Problem set: designing a minibinder against a cyclic nucleotide-binding domain-containing protein

The target is a cyclic nucleotide-binding domain-containing protein from Actinomycetota.

Target sequence: MSPRAAGATQHELSRIGLLATLPGATLARLAENMVREDIPAGAGVVSEGDEGDRFYVVLSGMFSVTQETRGAQGVLRPGDYFGEVALAMHIPRTASVRALTPATVASCDEATFNEYIRPLFADDG

Starting binder, a 68-residue minibinder: MIRRRAYYLSAFESLKDELESAGMTPEEIDEFFTLLFEEFEKDFDDPEDFLNFAFKEILQFLAEEEEQ

The two are predicted to dock like this:
Amino acid sequence: MSPRAAGATQHELSRIGLLATLPGATLARLAENMVREDIPAGAGVVSEGDEGDRFYVVLSGMFSVTQETRGAQGVLRPGDYFGEVALAMHIPRTASVRALTPATVASCDEATFNEYIRPLFADDG
Amino acid sequence: MIRRRAYYLSAFESLKDELESAGMTPEEIDEFFTLLFEEFEKDFDDPEDFLNFAFKEILQFLAEEEEQ
């Protein structure tokens, strides 16, 4: 059993619906390349309009998703993800994500996103 | 609206008990409800729609916590 040093675990990532199709070995490699971060209630993780270069998954807690012009768009819970639009579309963050409870996320850089995550968004029609 | 508001307030008190049982401190629960109302209430035209939304989201969160 690997120690719980800095990243996510394969089990935690297997609970993310987007990642459910990845083989276990692939999930383990992805987990090793992710960074775990504890987020205080009320803290923002991404802000609309900022340059974004990380993809996030929610490990625990709840987050709000808001847009300046459209208001509150929804809630993220364990098993959800965010930050993918900026990376997938090569545009600034399209919404703000802020913790409603004490929370934990795992995140990865764009290189890791491109290797493991972006192919999952490939649209064959 | 007034009569339905009293129903939701009672239901939310029950949810606070469940959140505490799931491991949140009273202070965390108070902040959570404060942030939830602050972030979402103003974006609903009908206050009852906001209360229904908030209730459903919290129930789903609690159900997922029990499945872990």

The structures and the binding outcomes below all come from computer models, not from measurements, so read each one as a prediction.

Round 1. Problem: The template is always the best design so far, and here it is the starting binder. How does F32Y/E39R affect it? Both residues lie on the binder's helix 3. Solution: It probably underperforms the template, which stays as it was. F32Y adds a hydroxyl to an aromatic ring, and E39R replaces a negative side chain with a positive one. Neither the template nor the variant has a modelled pose reliable enough to assign contacts, so the cause stays open. The charge reversal at position 39 may be part of it, but the two mutations cannot be separated.

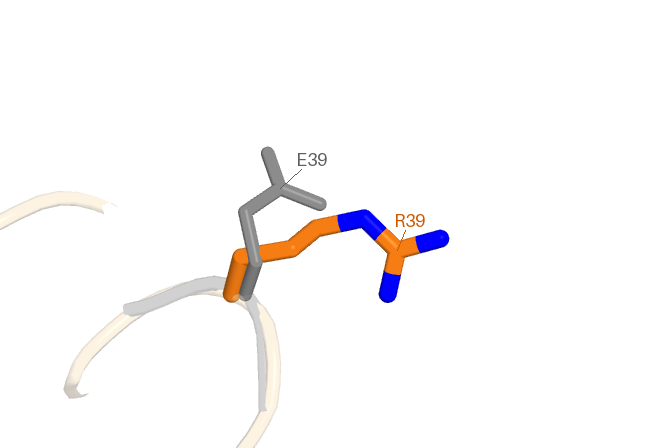
Close-up of E39R, with the old side chain in gray and the new one in orange, the old binder laid onto the new pose; target residues would be blue, but none is close enough to be drawn. Only one of the repeated predictions is pictured each time, with dashes for its possible hydrogen bonds; only those that persist from model to model count as bonds in the text.

Round 2. Problem: True or false: compared with the template, E38Y/Q60Y changes binding to the target very little. Position 38 is on helix 3 of the binder and position 60 is on helix 4. Solution: True, as far as the prediction goes, and the template is kept. An acid and a neutral polar side chain both become tyrosine, which is larger and aromatic. No contacts can be trusted on either side of the comparison. The level result could mean that both changes are tolerated, or that one offsets the other.

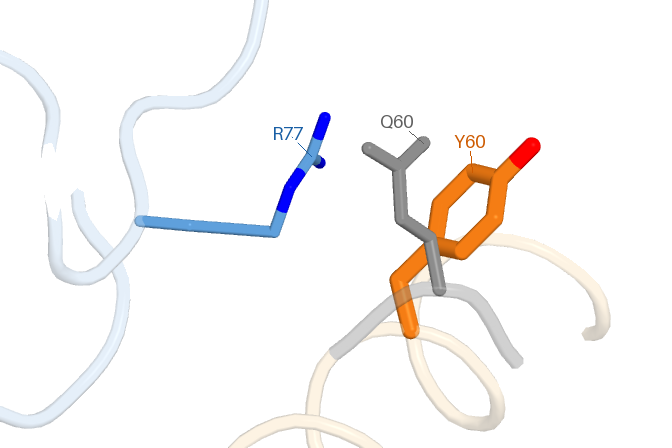
Close-up of Q60Y, with the target's Arg77 drawn.

Round 3. Problem: With respect to the target, would you kindly let me know whether the F32D/E39T variant is predicted to be an improvement on the template? Solution: No, it is a predicted step backward, and the starting binder remains the template. F32D swaps a large aromatic side chain for a small charged one, while E39T removes a negative charge from the same helix. With no dependable contacts to consult, the loss of the greasy ring is a plausible reason, but E39T could be responsible just as well.

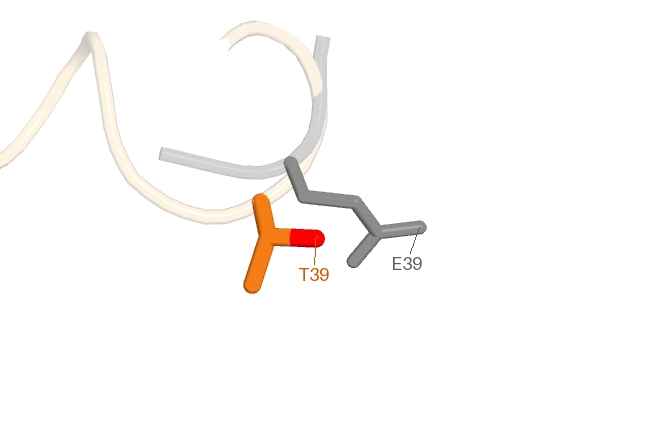
Close-up of E39T, the old binder laid onto the new pose; no target residue is close enough to be drawn.

Round 4. Problem: Does F32Y/E38R do anything to binding at all? Solution: Yes, it is predicted to weaken it, so the template does not change. Tyr32 returns from round 1, this time beside a charge reversal at position 38 instead of 39. The models still give no reliable contacts for either residue. Turning an acid into a base may be unwelcome here, but since F32Y is present in both rounds, its own share remains unknown.

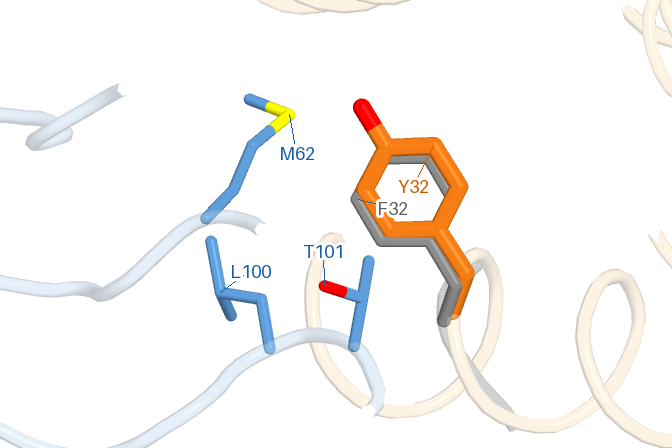
Close-up of F32Y, with the target's Met62, Leu100 and Thr101 drawn.

Round 5. Problem: How does E57K/E64Q affect this binder compared with the template? Both positions are on the binder's helix 4. Solution: It probably underperforms the template, which is carried on unchanged. Lys57 reverses a negative charge and Gln64 neutralizes another, so the helix becomes markedly less acidic. That shift may be what hurts, although the modelled contacts are too uncertain to show which target residues would notice it, or which of the two mutations matters more.

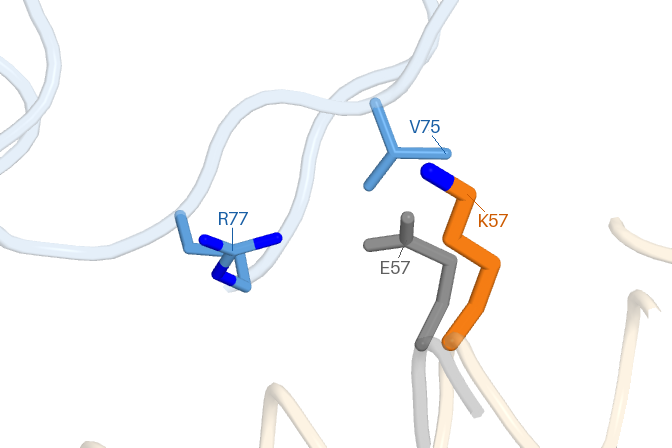
Close-up of E57K, with the target's Val75 and Arg77 drawn.

Round 6. Problem: True or false: compared with the template, L35K/D43M changes binding to the target very little. Both residues are on helix 3. Solution: False; binding is predicted to deteriorate, and the template stands. The pair exchanges characters: a greasy leucine becomes a charged lysine, and a charged aspartate becomes a greasy methionine. One or both positions may need their original polarity, but no reliable contact is available to say which.

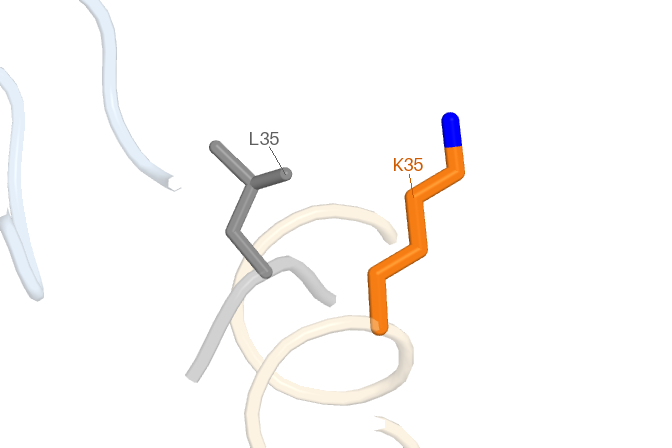
Close-up of L35K, the old binder laid onto the new pose; no target residue is close enough to be drawn.

Round 7. Problem: With respect to the target, would you kindly let me know whether the Q68D variant is predicted to be an improvement on the template? Residue 68 is the last in the binder, in a loop. Solution: No, the two are predicted to be roughly equal, and the template is retained. The mutation puts a negative charge on a neutral side chain at the very end of the chain. No dependable contact is seen before or after, so the simplest inference is that this position matters little to binding.

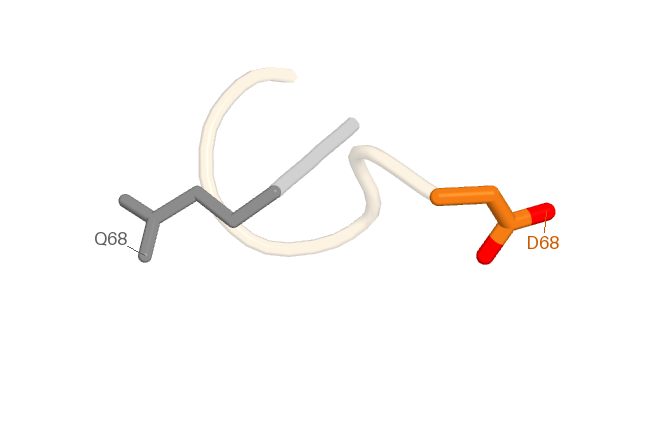
Close-up of Q68D, the old binder laid onto the new pose; no target residue is close enough to be drawn.

Round 8. Problem: Does E39D do anything to binding at all? Solution: Yes, it is predicted to strengthen it, and the E39D design becomes the template. The acid is kept but shortened by one carbon. The starting binder offers no reliable contacts for comparison, but in the new model Asp39 forms a salt bridge with the target's Arg98, hydrogen-bonds to Ser64 and sits against Ser64 and Thr66. A short negative side chain probably suits this spot, where a positive arginine lies beside small polar residues.

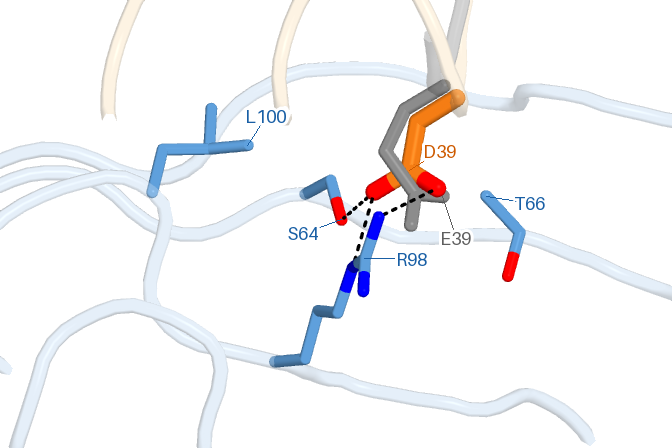
Close-up of E39D, with the target's Ser64, Thr66, Arg98 and Leu100 drawn.

Round 9. Problem: How does L35P affect this binder compared with the template, which now carries Asp39? Solution: It probably underperforms by a wide margin, and the template is unchanged. In the template, Leu35 lies against the target's Ala41, Gly42 and Leu100. With Pro35, no reliable contact remains. Proline fits poorly in the middle of a helix, so the likely damage is to helix 3 itself as well as to the leucine's greasy contact.

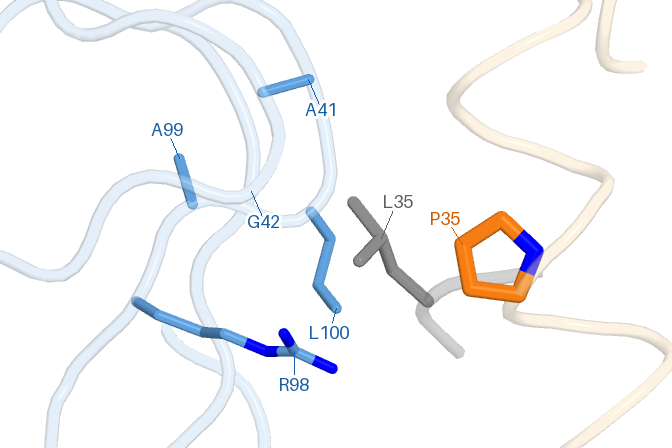
Close-up of L35P, the variant laid onto the earlier design's pose, with the target's Ala41, Gly42, Arg98, Ala99 and Leu100 drawn.

Round 10. Problem: True or false: compared with the template, F53V/F61A changes binding to the target very little. Both phenylalanines are on helix 4. Solution: False; binding is predicted to deteriorate severely, so the template is kept. Phe61 covers the target's Gly61, Met62, Arg77 and Pro78 in the template model, whereas Phe53 only grazes Val75. Neither replacement has a dependable contact. Both mutations remove bulk and an aromatic ring, and the wider reach of Phe61 makes it the likelier loss, though the pair does not prove it.

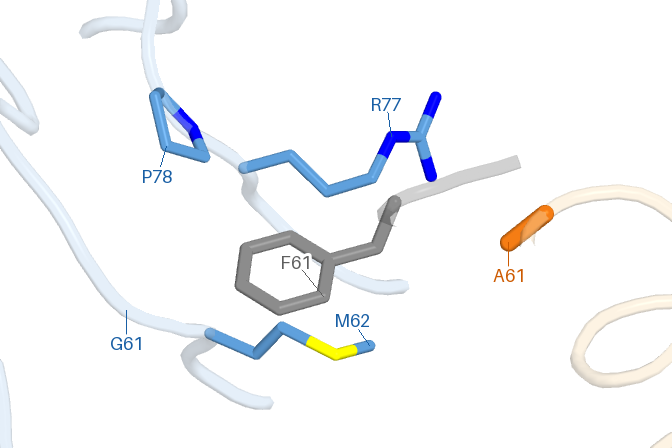
Close-up of F61A, the variant laid onto the earlier design's pose, with the target's Gly61, Met62, Arg77 and Pro78 drawn.

Round 11. Problem: With respect to the target, would you kindly let me know whether the E28T/E57A variant is predicted to be an improvement on the template? Solution: No, it is a predicted step backward, and the template holds. Glu28, on helix 3, touches the target's Pro102. Glu57, on helix 4, leans on Val75 and makes a salt bridge with Arg77. None of this can be relied on in the variant. Alanine has no charge to offer Arg77, which may explain the decline, but E28T removes an acid too.

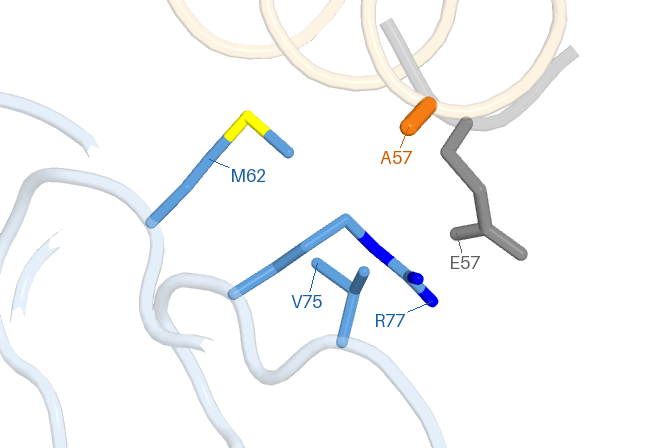
Close-up of E57A, with the target's Met62, Val75 and Arg77 drawn.

Round 12. Problem: Does E28D/F32W do anything to binding at all? Solution: Yes, it is predicted to weaken it greatly, so the template carries on as before. Phe32 fits against the target's Met62, Leu100 and Thr101, and Glu28 meets Pro102; both sets of contacts become unreliable in the variant. Tryptophan is aromatic but bulkier than phenylalanine, so it may be too large for this site. E28D, which merely shortens an acid, cannot be cleared on this evidence.

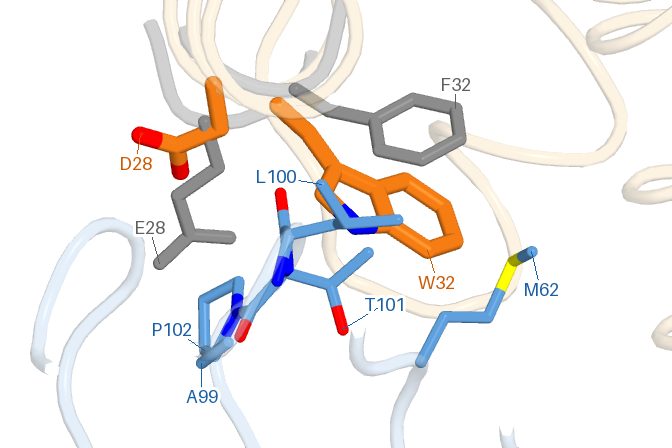
Close-up of F32W and E28D, the variant laid onto the earlier design's pose, with the target's Met62, Ala99, Leu100, Thr101 and Pro102 drawn.

Round 13. Problem: How does E38Q/E65D affect this binder compared with the template? Position 38 is on helix 3 and position 65 is near the end of helix 4. Solution: It probably underperforms the template, which remains in place. Glu38 forms a salt bridge with the target's Arg98, while Glu65 makes only slight contact with Gly61 and Pro78. Neither replacement shows a dependable contact. Glutamine is close to glutamate in size but uncharged, so losing the attraction to Arg98 is a reasonable suspicion, still mixed with any effect of E65D.

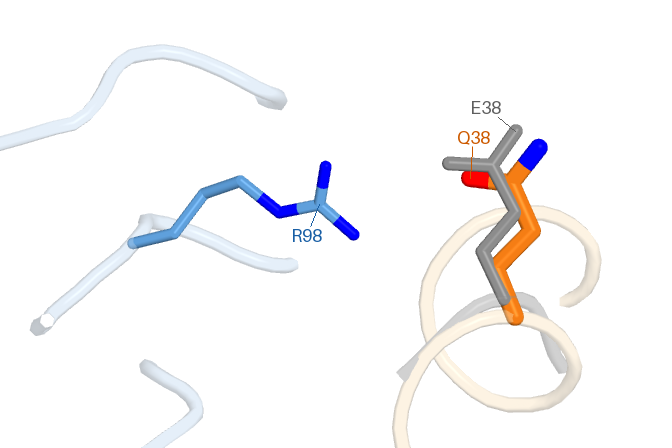
Close-up of E38Q, from the E38Q/E65D pair, with the target's Arg98 drawn.

Round 14. Problem: True or false: compared with the template, E38Q changes binding to the target very little. Solution: False; binding is predicted to deteriorate, and the template stays. Here the mutation stands alone, so E38Q is enough to cause a decline without any help from position 65. The salt bridge between Glu38 and the target's Arg98 is no longer reliably modelled once the side chain is neutral. Its negative charge is probably what this position contributes.

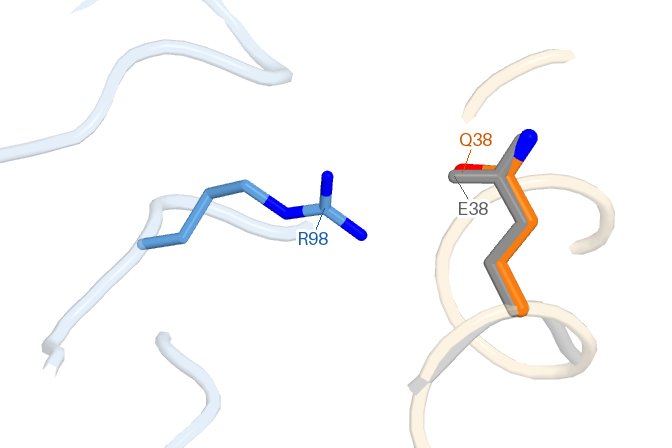
Close-up of E38Q as a single mutation, with the target's Arg98 drawn.

Round 15. Problem: With respect to the target, would you kindly let me know whether the D39N variant is predicted to be an improvement on the template? Solution: No, it is a large predicted step backward, and Asp39 remains in the template. Asparagine nearly matches aspartate in size but has no charge. The template's salt bridge to the target's Arg98, hydrogen bond to Ser64 and contact with Thr66 all lose their dependable model. As the only mutation, D39N suggests that the charge matters here, and not just the shape.

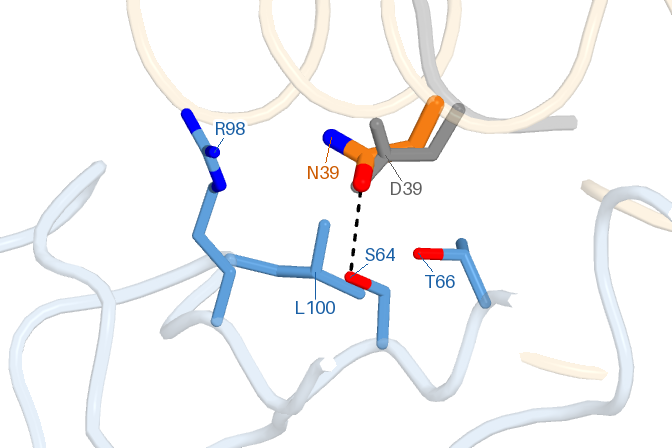
Close-up of D39N, with the target's Ser64, Thr66, Arg98 and Leu100 drawn.

Round 16. Problem: Does L36N do anything to binding at all? Solution: Yes, it is predicted to weaken it greatly, and the template is unaltered. Leu36, on helix 3, only brushes the target's Leu100, and Asn36 has no reliable contact. Replacing a greasy side chain with a polar one is unfavorable beside a leucine, but so slight a contact does not account for so large a drop. The rest goes unexplained.

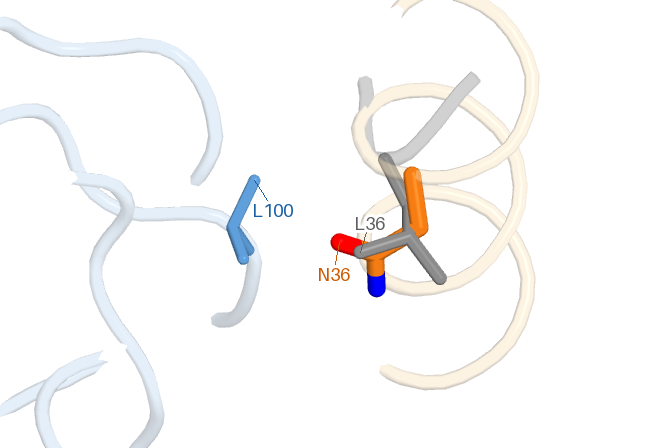
Close-up of L36N, the variant laid onto the earlier design's pose, with the target's Leu100 drawn.

Round 17. Problem: How does Y8D/E64D affect this binder compared with the template? Position 8 is in a loop and position 64 is on helix 4. Solution: It probably outperforms the template by a wide margin, and the double mutant takes over as the template. Residue 8 has no steady contact with the target as either tyrosine or aspartate. At position 64, the shorter acid keeps the salt bridge with Arg77 and also touches Pro78. That modest gain hardly explains the size of the improvement, and the two mutations were not tested apart.

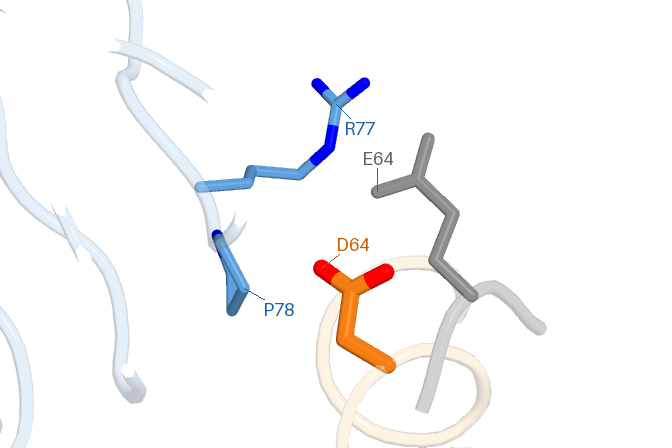
Close-up of E64D, with the target's Arg77 and Pro78 drawn.

Round 18. Problem: True or false: compared with the template, which now carries Asp8, Asp39 and Asp64, L36M/E57H changes binding to the target very little. Solution: False; binding is predicted to deteriorate severely, so the template is kept. The mutated positions themselves look sound: Met36 sits more fully against the target's Leu100 than Leu36 did, and His57 keeps the contact with Val75. The losses are elsewhere, where Phe61 leaves Thr101 and Asp64 leaves Pro78. Removing the acid at position 57 may contribute, but the contacts do not settle it.

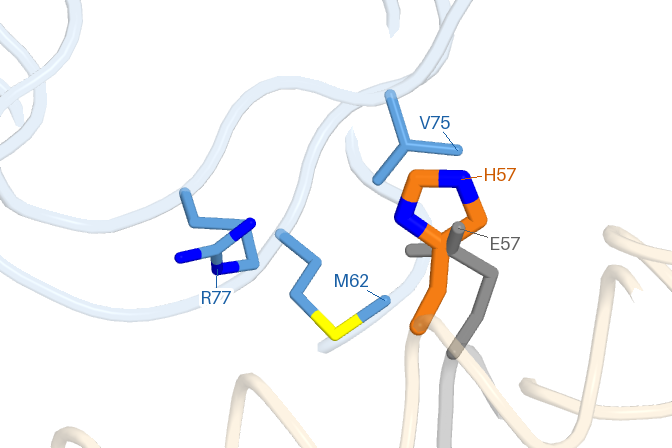
Close-up of E57H, with the target's Met62, Val75 and Arg77 drawn.

Round 19. Problem: With respect to the target, would you kindly let me know whether the E28D/E31T variant is predicted to be an improvement on the template? Both positions are on helix 3. Solution: Yes, a predicted improvement, and it becomes the template. Asp28 still meets the target's Pro102 and Thr31 still meets Ala41, as the glutamates did. Elsewhere, Gln60 gains Met62 while Leu35 gives up Ala41 and Gly42. This exchange does not clearly explain the gain. The smaller side chains may simply fit better, and neither mutation can be credited alone.

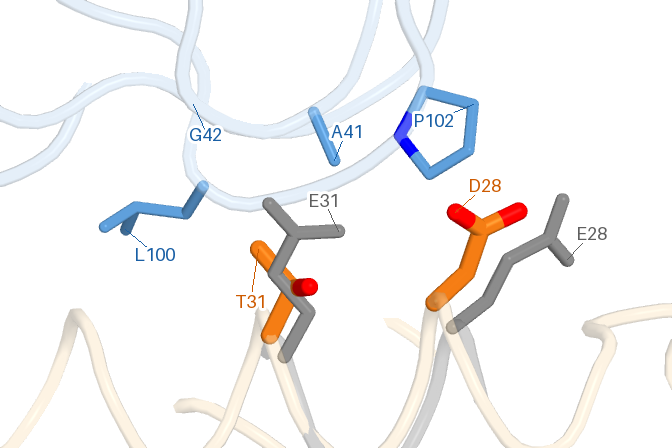
Close-up of E31T and E28D, with the target's Ala41, Gly42, Leu100 and Pro102 drawn.

The last template is the best design overall, predicted to be far better than the starting binder. It carries Y8D, E28D, E31T, E39D and E64D.

Final binder: MIRRRAYDLSAFESLKDELESAGMTPEDIDTFFTLLFEDFEKDFDDPEDFLNFAFKEILQFLADEEEQ

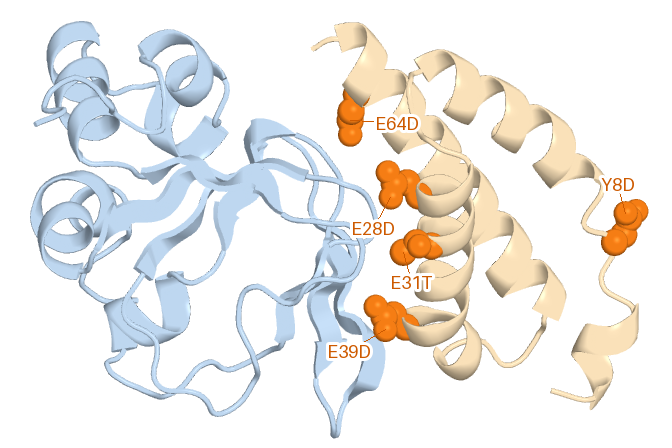
The whole final complex, with the target in pale blue, the binder in pale orange, and the side chains that differ from the start as orange spheres.

What does this target want from a binder? The predictions favor acids facing its two arginines. On helix 3, Asp39 and Glu38 both pair with Arg98. Position 39 has the clearer case: aspartate improves on glutamate, and asparagine alone is far worse. At position 38, neutral glutamine alone is worse, although tyrosine came out level in an early pair. On helix 4, Asp64 pairs with Arg77, with its benefit still tied to Y8D.

Between these charges, the predictions favor greasy side chains. Phe32 lies against Met62, Leu100 and Thr101, Leu35 against Leu100, Phe40 against Ala72, Gly74 and Val75, and Phe61 against Met62 and Thr101. Tyrosine, aspartate and tryptophan at position 32 all appeared in weaker designs, though always with a second mutation. Leu36 also seems worth keeping, for reasons its slight contact does not reveal.

The edges call for more caution. Small side chains at positions 28 and 31 are favored as a pair, beside Pro102 and Ala41. Asp43 hydrogen-bonds to the backbone of Ala72, and its one replacement, made together with L35K, did worse. Every replacement of Glu57 also came in a weaker pair. What the predictions advise against is neutralizing the acids that face Arg98, placing proline within helix 3, and, with less certainty, trimming the phenylalanines of helix 4.